The starting design is an 89-residue minibinder that lays two helices against a haloacid dehalogenase from the Bacteroidota/Chlorobiota group.

Target sequence: MIHENYKILLFDIGGVIIDIDPSITENKFKELSNSRDDNFKGLDYRYEKFSSDLTTLFINYEQGFITDSEFRDGLRQIGSIDMPDKDIDNIWNLVIVKLNKSLLDIILTLKNKYSIMILSNTNNIHRIYFDSLCKRIYNKTFDHLFDHVFYSYEMGCRKPDKVIYEKVIDSSGFKPDEIVFFDDMKENLTECEKLGMNSYHVTDSKSLEESLKGLINN

Starting binder sequence: GPSPRKKRLIKLAKKLKEQIAAVSRQIAALQAQMRAVKKKLREVGDRDSDESKRLRKELKKIWKQVKKLMQKRAALYRAFHAVERAILR

The predicted pose of the binder on its target:
């Protein structure tokens, strides 16, 4: 249950506002790879720990420590793939299934009562694509729709590192207990709670929509 | 104006940014070399030729250098972000 005394509603994108399926991208890269190693196995990094070159490359990309061009070349080398940038990006973006319009519509109505913000582990190739989905429906990017957007690759850190939550708290100017963070990853919520933030574990969009509608009518 | 401590931190942040830029230029140069090697590899065509094997070894060597420079730059970014936070404190 979401309490009315909060000042900031902070949302993840993937698994919350946007439906994702990392297996689609993983399976496509595995199909195209000329490498004898299964370097793309377990690309669903959200649920597994990796010690591979791919994991290191991706985690650095999510923190903004490598460029789009360097990430593409890394994928090419790891998978022995010889494809143009556009084709790599198309496959990389397959993880992004759809934008939850009804959920986002509800979130946007809450702007008159709350500050709405985004905190997402992401990368520039995905960001361009999900902003294009947003633009198609709302004629605006996420940065224009929300009061503030926090993307890991622009911040030099990623969830669940406590530094990313400290940056959000400092930037907001509000007390941690005035912020509620909506994320589908329990690990991300556990770490924000250690800093005094409130959390909401997103298990499905319908339950979240119902909870948020309760805030509109009060 | 800023304290002597903040002035030292600002100077350090600038130095870290310069080092990041220098490493980025080194990576870009290696990426250009990798593209040239890949072009030659496509032109040779025969995967089992001595030239193809040499070019693939060269590509692996360059990629290993790129990975090391990426690690170096990641450490510089982490230092830069730590200094940036210290300035705001």
């Amino acid at each position: 249950m979401i309490h009315e005394n909060y000042k900031i509603l902070l949302f993840d994108i993937g698994g919350v506002i946007i439906d994702i399926d990392p297996s689609i991208t993983e399976n496509k890269f595995k199909e195209l790879s000329n490498s004898r190693d299964d370097n793309f196995k377990g690309l669903d990094y959200r649920y597994e720990k990796f010690s591979s070159d791919l994991t290191t490359l991706f985690i650095n990309y999510e923190q903004g420590f490598i460029t789009d061009s360097e990430f593409r070349d890394g994928l090419r080398q790891i998978g022995s793939i010889d494809m143009p940038d556009k084709d790599i990006d198309n496959i990389w973006n397959l993880v992004i299934v759809k934008l939850n319009k009804s959920l986002l519509d509800i979130i946007l109505t809450l702007k008159n009562k709350y500050s709405i913000m985004i905190l997402s582990n992401t990368n520039n190739i995905h960001r361009i694509y999900f902003d294009s989905l947003c633009k198609r429906i709302y004629n605006k990017t996420f940065d224009h729709l929300f009061d503030h957007v926090f993307y890991s690759y622009e911040m030099g850190c990623r969830k669940p590192d406590k530094v990313i939550y400290e940056k959000v708290i400092d930037s907001s100017g509000f007390k941690p207990d005035e912020i509620v963070f909506f994320d589908d990853m329990k690990e991300n919520l556990t770490e924000c709670e250690k800093l005094g933030m409130n959390s909401y574990h997103v298990t499905d969009s319908k339950s979240l929509e119902e909870s948020l509608k309760g805030l509109i009518n009060n | 104006g800023p304290s002597p401590r903040k002035k030292r931190l600002i100077k350090l942040a600038k130095k870290l940014k310069e080092q990041i830029a220098a490493v980025s230029r080194q990576i870009a140069a290696l990426q250009a070399q990798m593209r040239a090697v890949k072009k030659k590899l496509r032109e040779v065509g025969d995967r089992d030729s001595d030239e193809s094997k040499r070019l693939r070894k060269e590509l692996k060597k360059i990629w290993k250098q790129v990975k090391k420079l990426m690690q170096k730059r990641a450490a510089l970014y982490r230092a830069f972000h730590a200094v940036e936070r210290a300035i705001l404190r």

All structures and outcomes here come from computation, not from experiment.

On the binder's first helix, Ile27, Gln31 and Met34 follow the target from Ser69 to Gln77, and Arg42 pairs with target Asp82. On the second helix, Trp63 and Met70 lie along much the same stretch, and Lys67 pairs with target Asp53. Binder Arg73, Ala74, Tyr77 and Arg78 gather around Phe65 in a target loop. Farther along, binder His81 meets target Gly156, and binder Arg85 reaches the target helix carrying Val163, Glu166 and Lys167.

Step 1 is Y77L, in the binder's second helix. As long as this swap is included, the binder is predicted to fall far short of the starting design. Tyr77 rests against target Phe65, while the leucine variant cannot be placed reliably on the target. Leucine is hydrophobic but shorter and has no ring, so greasiness alone seems a poor substitute for an aromatic pairing.

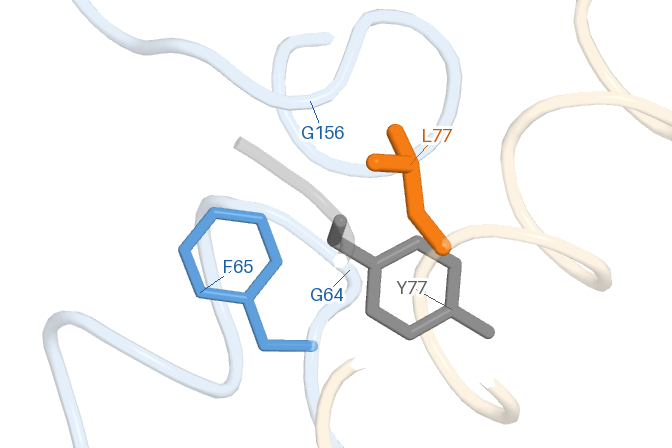
Y77L beside target Gly64, Phe65 and Gly156, with the old side chain in gray, the new one in orange and target residues in blue. In every panel, a dashed line is a polar contact in that particular model; a bond that most other predictions lack is treated as absent in the text.

Step 2 tries W63N, earlier in the same helix. My guess from the modelling is that it weakens binding greatly. Trp63 covers Gly74 and Gln77 on a target helix, where glycine's lack of a side chain leaves room for a broad, flat ring. The small, polar asparagine probably cannot fill that space, and no dependable binding arrangement emerges.

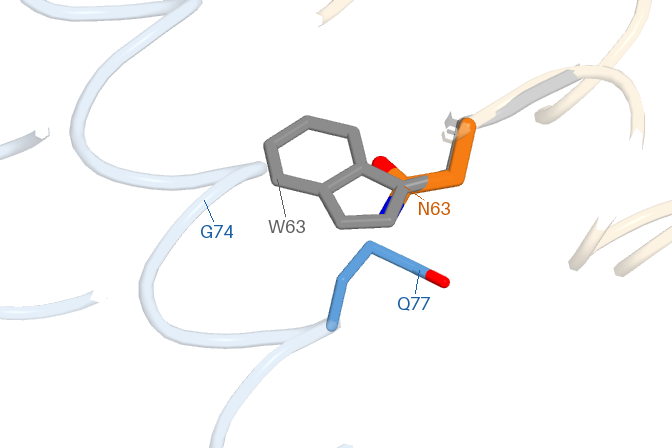
W63N near target Gly74 and Gln77, with the variant laid onto the earlier design's pose.

Step 3 stays on the second helix. With R73H, predicted affinity for the target drops sharply. Arg73 donates a hydrogen bond to the backbone of target Phe65 and forms a salt bridge with target Glu70. Histidine is shorter and mostly neutral, so it likely cannot tie loop and helix together in this way. The variant's position on the target is uncertain.

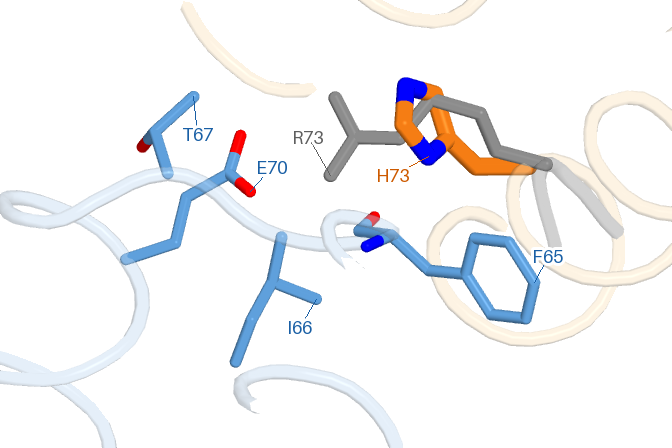
R73H overlaid on the earlier design's pose, with target Phe65, Ile66, Thr67 and Glu70.

Step 4 is W63Q. As long as it carries this swap, the binder is expected to bind far less well than the start. Glutamine reaches one carbon farther than asparagine, yet the binder again finds no clear seat. A flexible amide apparently cannot replace the surface that tryptophan spreads over target Gly74 and Gln77.

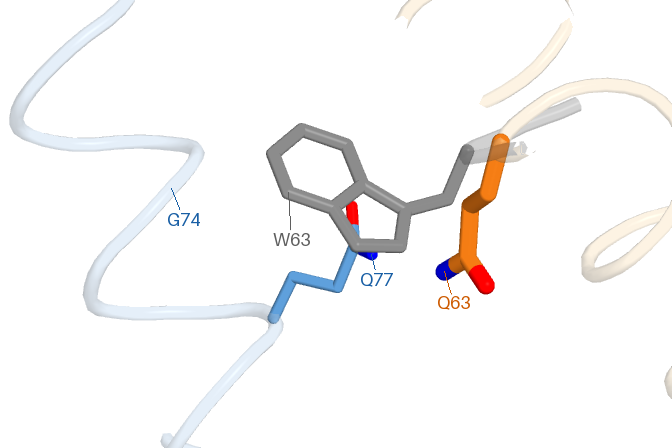
W63Q beside target Gly74 and Gln77.

Step 5 makes M70N, midway along the second helix. My guess, going by the computation, is that it weakens binding severely. Met70 lies against target Ile66 and Glu70, whereas the asparagine variant has no trustworthy placement. A short polar group next to isoleucine would give up hydrophobic contact and be costly to bury, which may explain the loss.

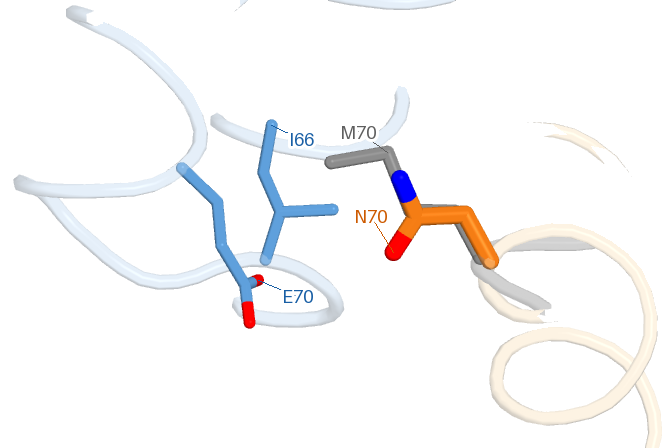
M70N near target Ile66 and Glu70, with the variant superimposed on the earlier design's pose.

Step 6 is W63A. With this swap, computed affinity falls steeply. A methyl group is all that remains of the side chain that covers target Gly74 and Gln77, and the complex is no longer well defined. Alanine suits helices and is nonpolar, so missing bulk looks like the common problem in these Trp63 variants. The start remains the best design so far.

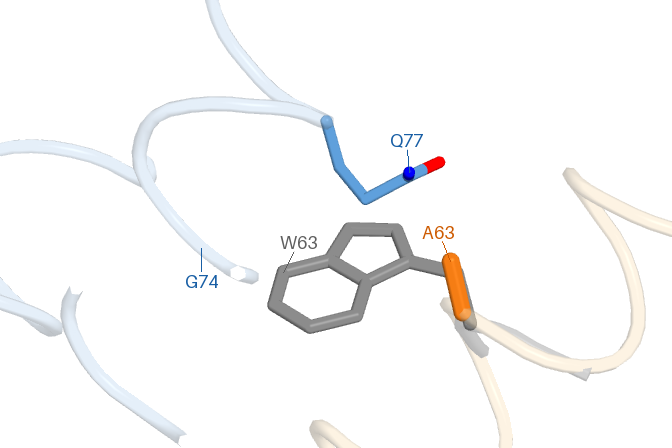
W63A laid onto the earlier design's pose, next to target Gly74 and Gln77.

Step 7 is M70F. As long as this swap is included, the binder is predicted to outbind the start by a wide margin. Phe70 contacts target Ile66 and Glu70 just as methionine does, while binder Arg85 loses its packing against target Lys167. Since position 70 keeps its partners, I infer a better fit, with a rigid ring offering more hydrophobic surface to isoleucine and to the glutamate's carbon chain. M70F is carried forward in the best design so far.

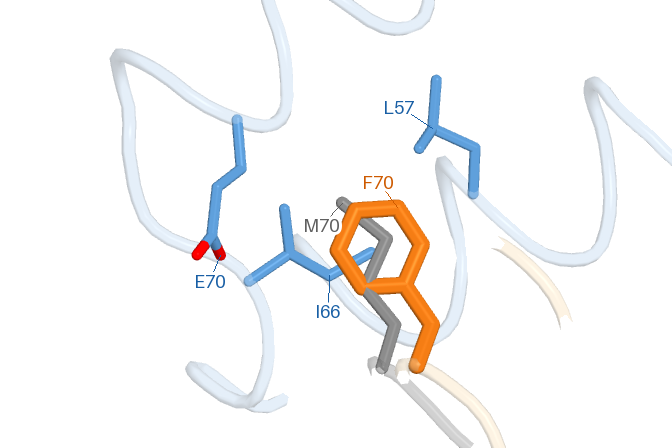
M70F among target Leu57, Ile66 and Glu70.

Step 8 makes R47S, in the loop between the binder's helices. My guess is that it weakens binding, as it is ranked below the M70F design. Arg47 only grazes target Asn34, and serine makes no lasting contact with the target. Binder Arg85 regains its contact with target Lys167. These small changes do not explain the decline.

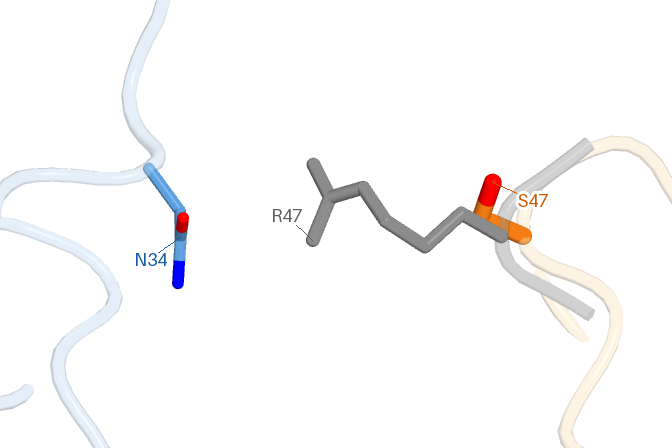
R47S near target Asn34.

Step 9 tries R47K at the same loop position. Here predicted affinity stays about where it is. Lysine also gives up the faint contact with target Asn34, so that contact seems dispensable. Unlike serine, it keeps a long, positively charged side chain, which may suit this acidic face of the target even without a fixed partner. The best design so far keeps Arg47.

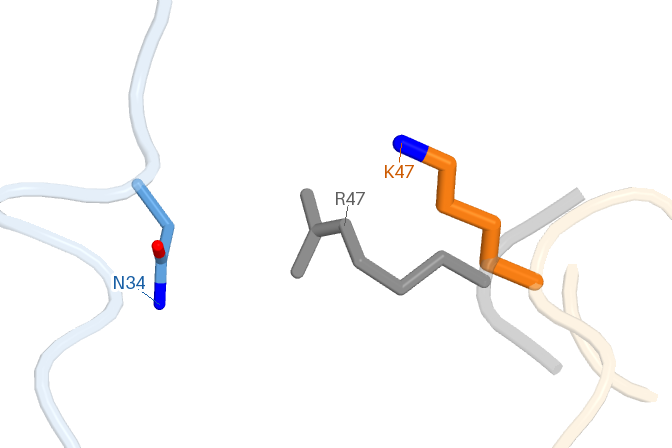
R47K near target Asn34.

Step 10 adds Y77V to the M70F design. As long as valine is there, the binder is expected to trail the best design so far by a long way. Tyrosine's ring lies on target Phe65, and without it the model cannot settle on a binding position. Valine is short and branches close to the backbone, so it probably offers less reach and less support to the helix.

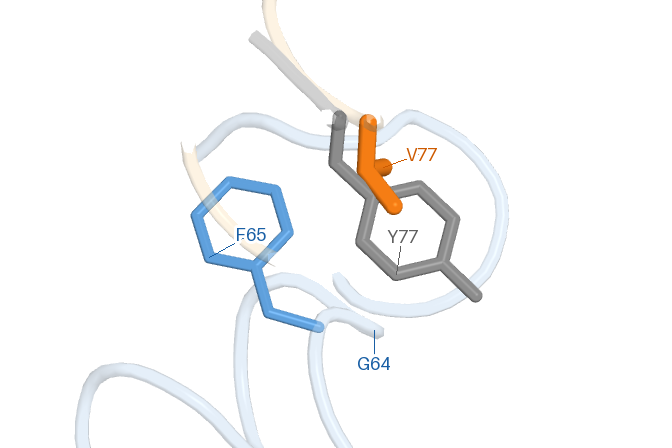
Y77V beside target Gly64 and Phe65.

Step 11 makes R85P, near the end of the second helix. My guess from the prediction is that it weakens binding. In the best design so far, Arg85 leans on target Glu166 and forms a salt bridge with it, while proline has no persistent target partner. Losing the charge pair is a plausible cause, though proline may also fray the helix, and this swap cannot separate the two.

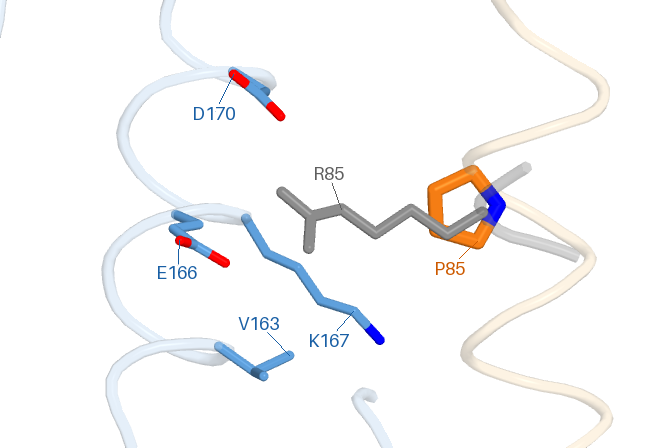
R85P with target Val163, Glu166, Lys167 and Asp170.

Step 12 is Y77R. With this swap, modelled affinity decreases greatly. The binder sits differently, and in place of tyrosine's contact with target Phe65, Arg77 hydrogen-bonds to the backbone of target Met155. It also comes close to the positive charge of target Lys167. The new bond seems too little to repay the lost aromatic packing and the likely repulsion.

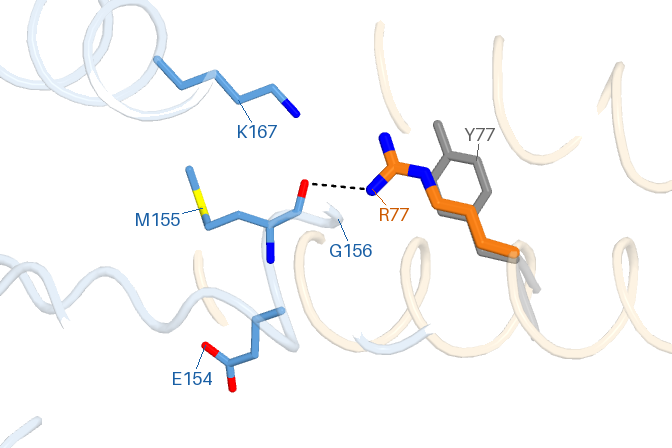
Y77R with target Glu154, Met155, Gly156 and Lys167, the old binder laid onto the new pose.

Step 13 moves to the first helix with R42E. As long as this swap is present, the binder is predicted to bind far more weakly than the best design so far. Arg42 forms a salt bridge with Asp82 in a target loop, and glutamate puts a negative charge beside that same acid. Turning attraction into repulsion is the likely cause, and renewed contact between binder Arg85 and target Lys167 does not make up for it.

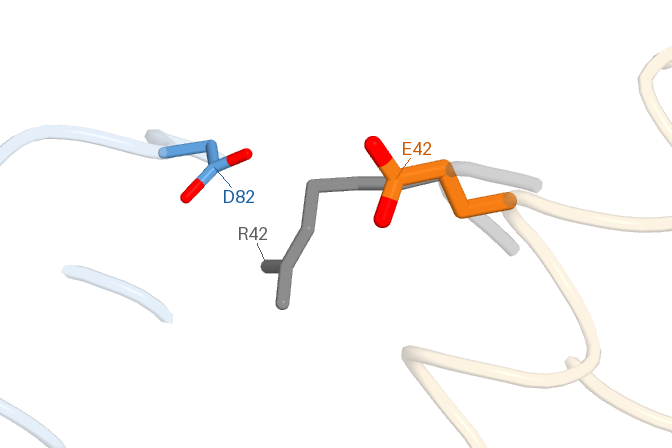
R42E beside target Asp82.

Step 14 makes Q31L, also in the first helix. My guess, on the computed ranking, is that it strengthens binding. Gln31 hydrogen-bonds to target Ser69 and Asp73 in the starting design, but in the M70F design it only brushes target Glu70 and Asp73. Leucine settles against Glu70, presumably along the nonpolar part of that side chain. This appears to be worth more than a loosely engaged amide, even though binder Trp63 loses a contact with target Ile78. The best design so far now carries M70F and Q31L.

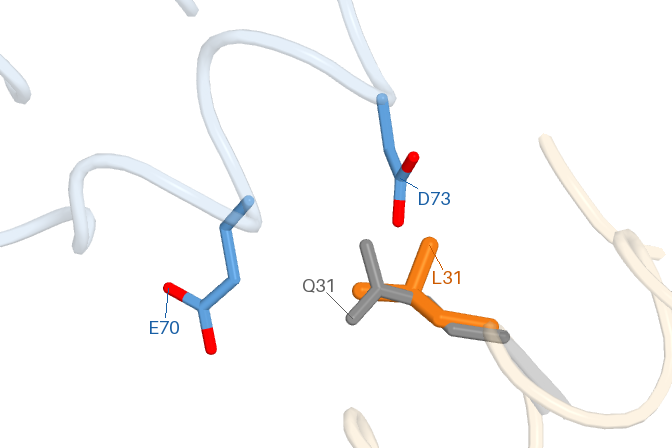
Q31L next to target Glu70 and Asp73.

Step 15 repeats Y77V, now with both of those swaps in place. Affinity is expected to decrease, though less drastically than in step 10. Valine keeps tyrosine's contact with target Phe65, while binder Trp63 picks up target Ile78 and binder His81 picks up target Met155. The two backgrounds differ only at position 31, which suggests that Leu31 helps hold the binder in place. The larger ring still seems the better match for Phe65, and Tyr77 stays.

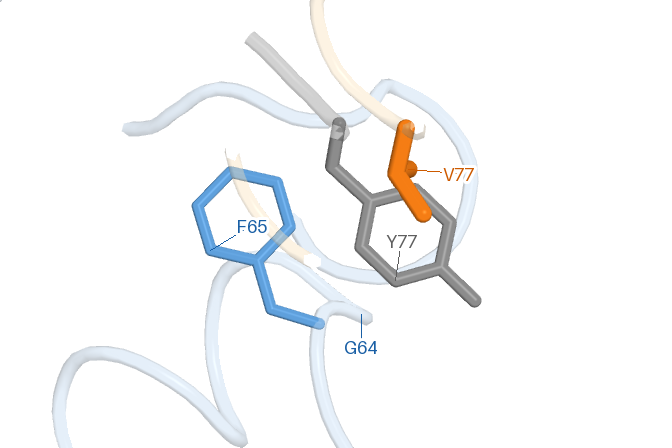
Y77V with target Gly64 and Phe65.

Step 16 is L59Q, in the second helix. With this swap included, the binder is predicted to track the best design so far closely. Leucine and glutamine each make only glancing contact with target Gln77. The position appears to lie at the rim of the interface, where a polar side chain serves about as well as a nonpolar one. The swap is not carried forward.

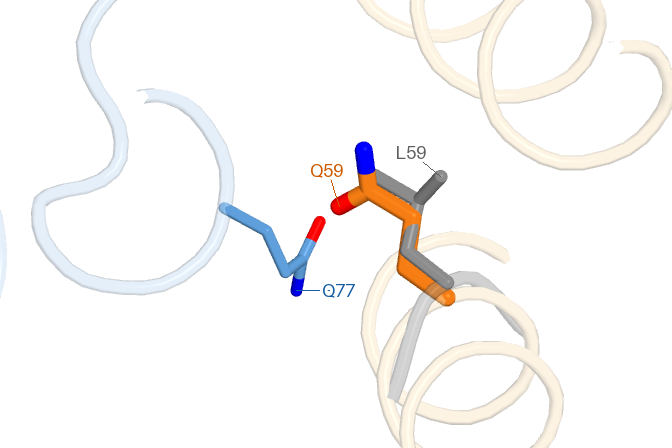
L59Q near target Gln77.

Step 17 applies W63N to the best design so far. My guess from the model is that it weakens binding greatly. Asn63 hydrogen-bonds to target Gln77, replacing tryptophan's packing across Gly74 and Gln77, and the binder shifts. On its first helix, Ile27 parts from target Glu70, Met34 parts from target Gln77, and Arg35 loses the salt bridge it makes with target Asp73 in the best design so far. I infer that the tryptophan helps position both helices.

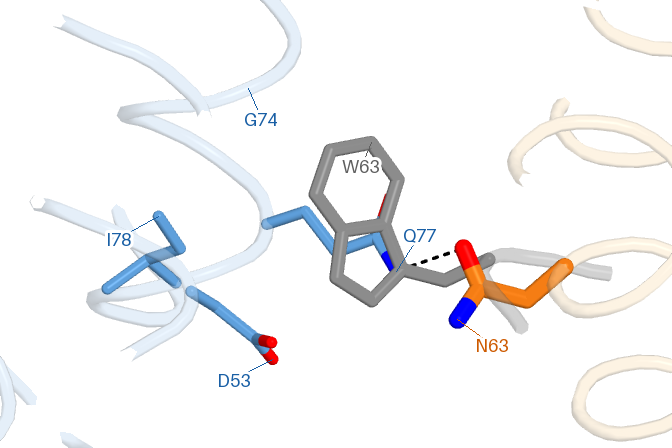
W63N among target Asp53, Gly74, Gln77 and Ile78.

The best design overall carries Q31L and M70F. It is predicted to bind far better than the start, and its interface is modelled with confidence.

Final binder sequence: GPSPRKKRLIKLAKKLKEQIAAVSRQIAALLAQMRAVKKKLREVGDRDSDESKRLRKELKKIWKQVKKLFQKRAALYRAFHAVERAILR

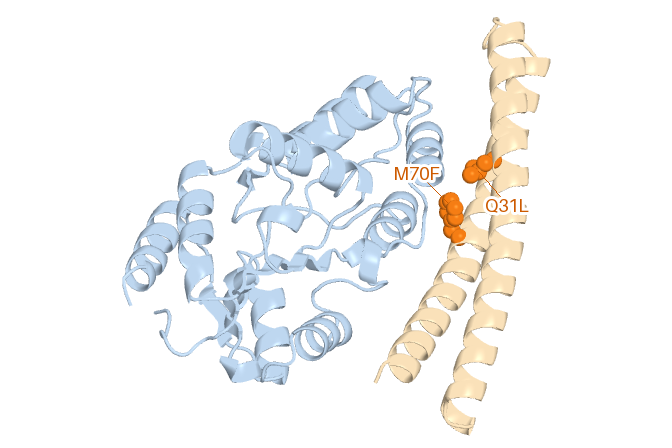
The whole final complex, with the target in pale blue, the binder in pale orange and the side chains that differ from the start as orange spheres.

For this target, the predictions favor a row of aromatic side chains along the binder's second helix: tryptophan at 63 over target Gly74 and Gln77, phenylalanine at 70 against target Ile66 and Glu70, and tyrosine at 77 on target Phe65. On the first helix they favor nonpolar packing even against polar target residues, with leucine at 31 joining Ile27 on target Glu70.

Around that core, the models favor positive charges facing the target's acids, with binder Arg42 at Asp82, Arg73 at Glu70 and the Phe65 backbone, and Arg85 at Glu166. Binder Arg35 and Lys67 make similar pairs with target Asp73 and Asp53, though no swap tests them. Binder position 47 accepts lysine but fares worse with serine, and position 59 tolerates glutamine. The predictions argue against smaller or nonaromatic side chains at 63 and 77, a short polar one at 70, histidine at 73, an acid at 42 and proline at 85.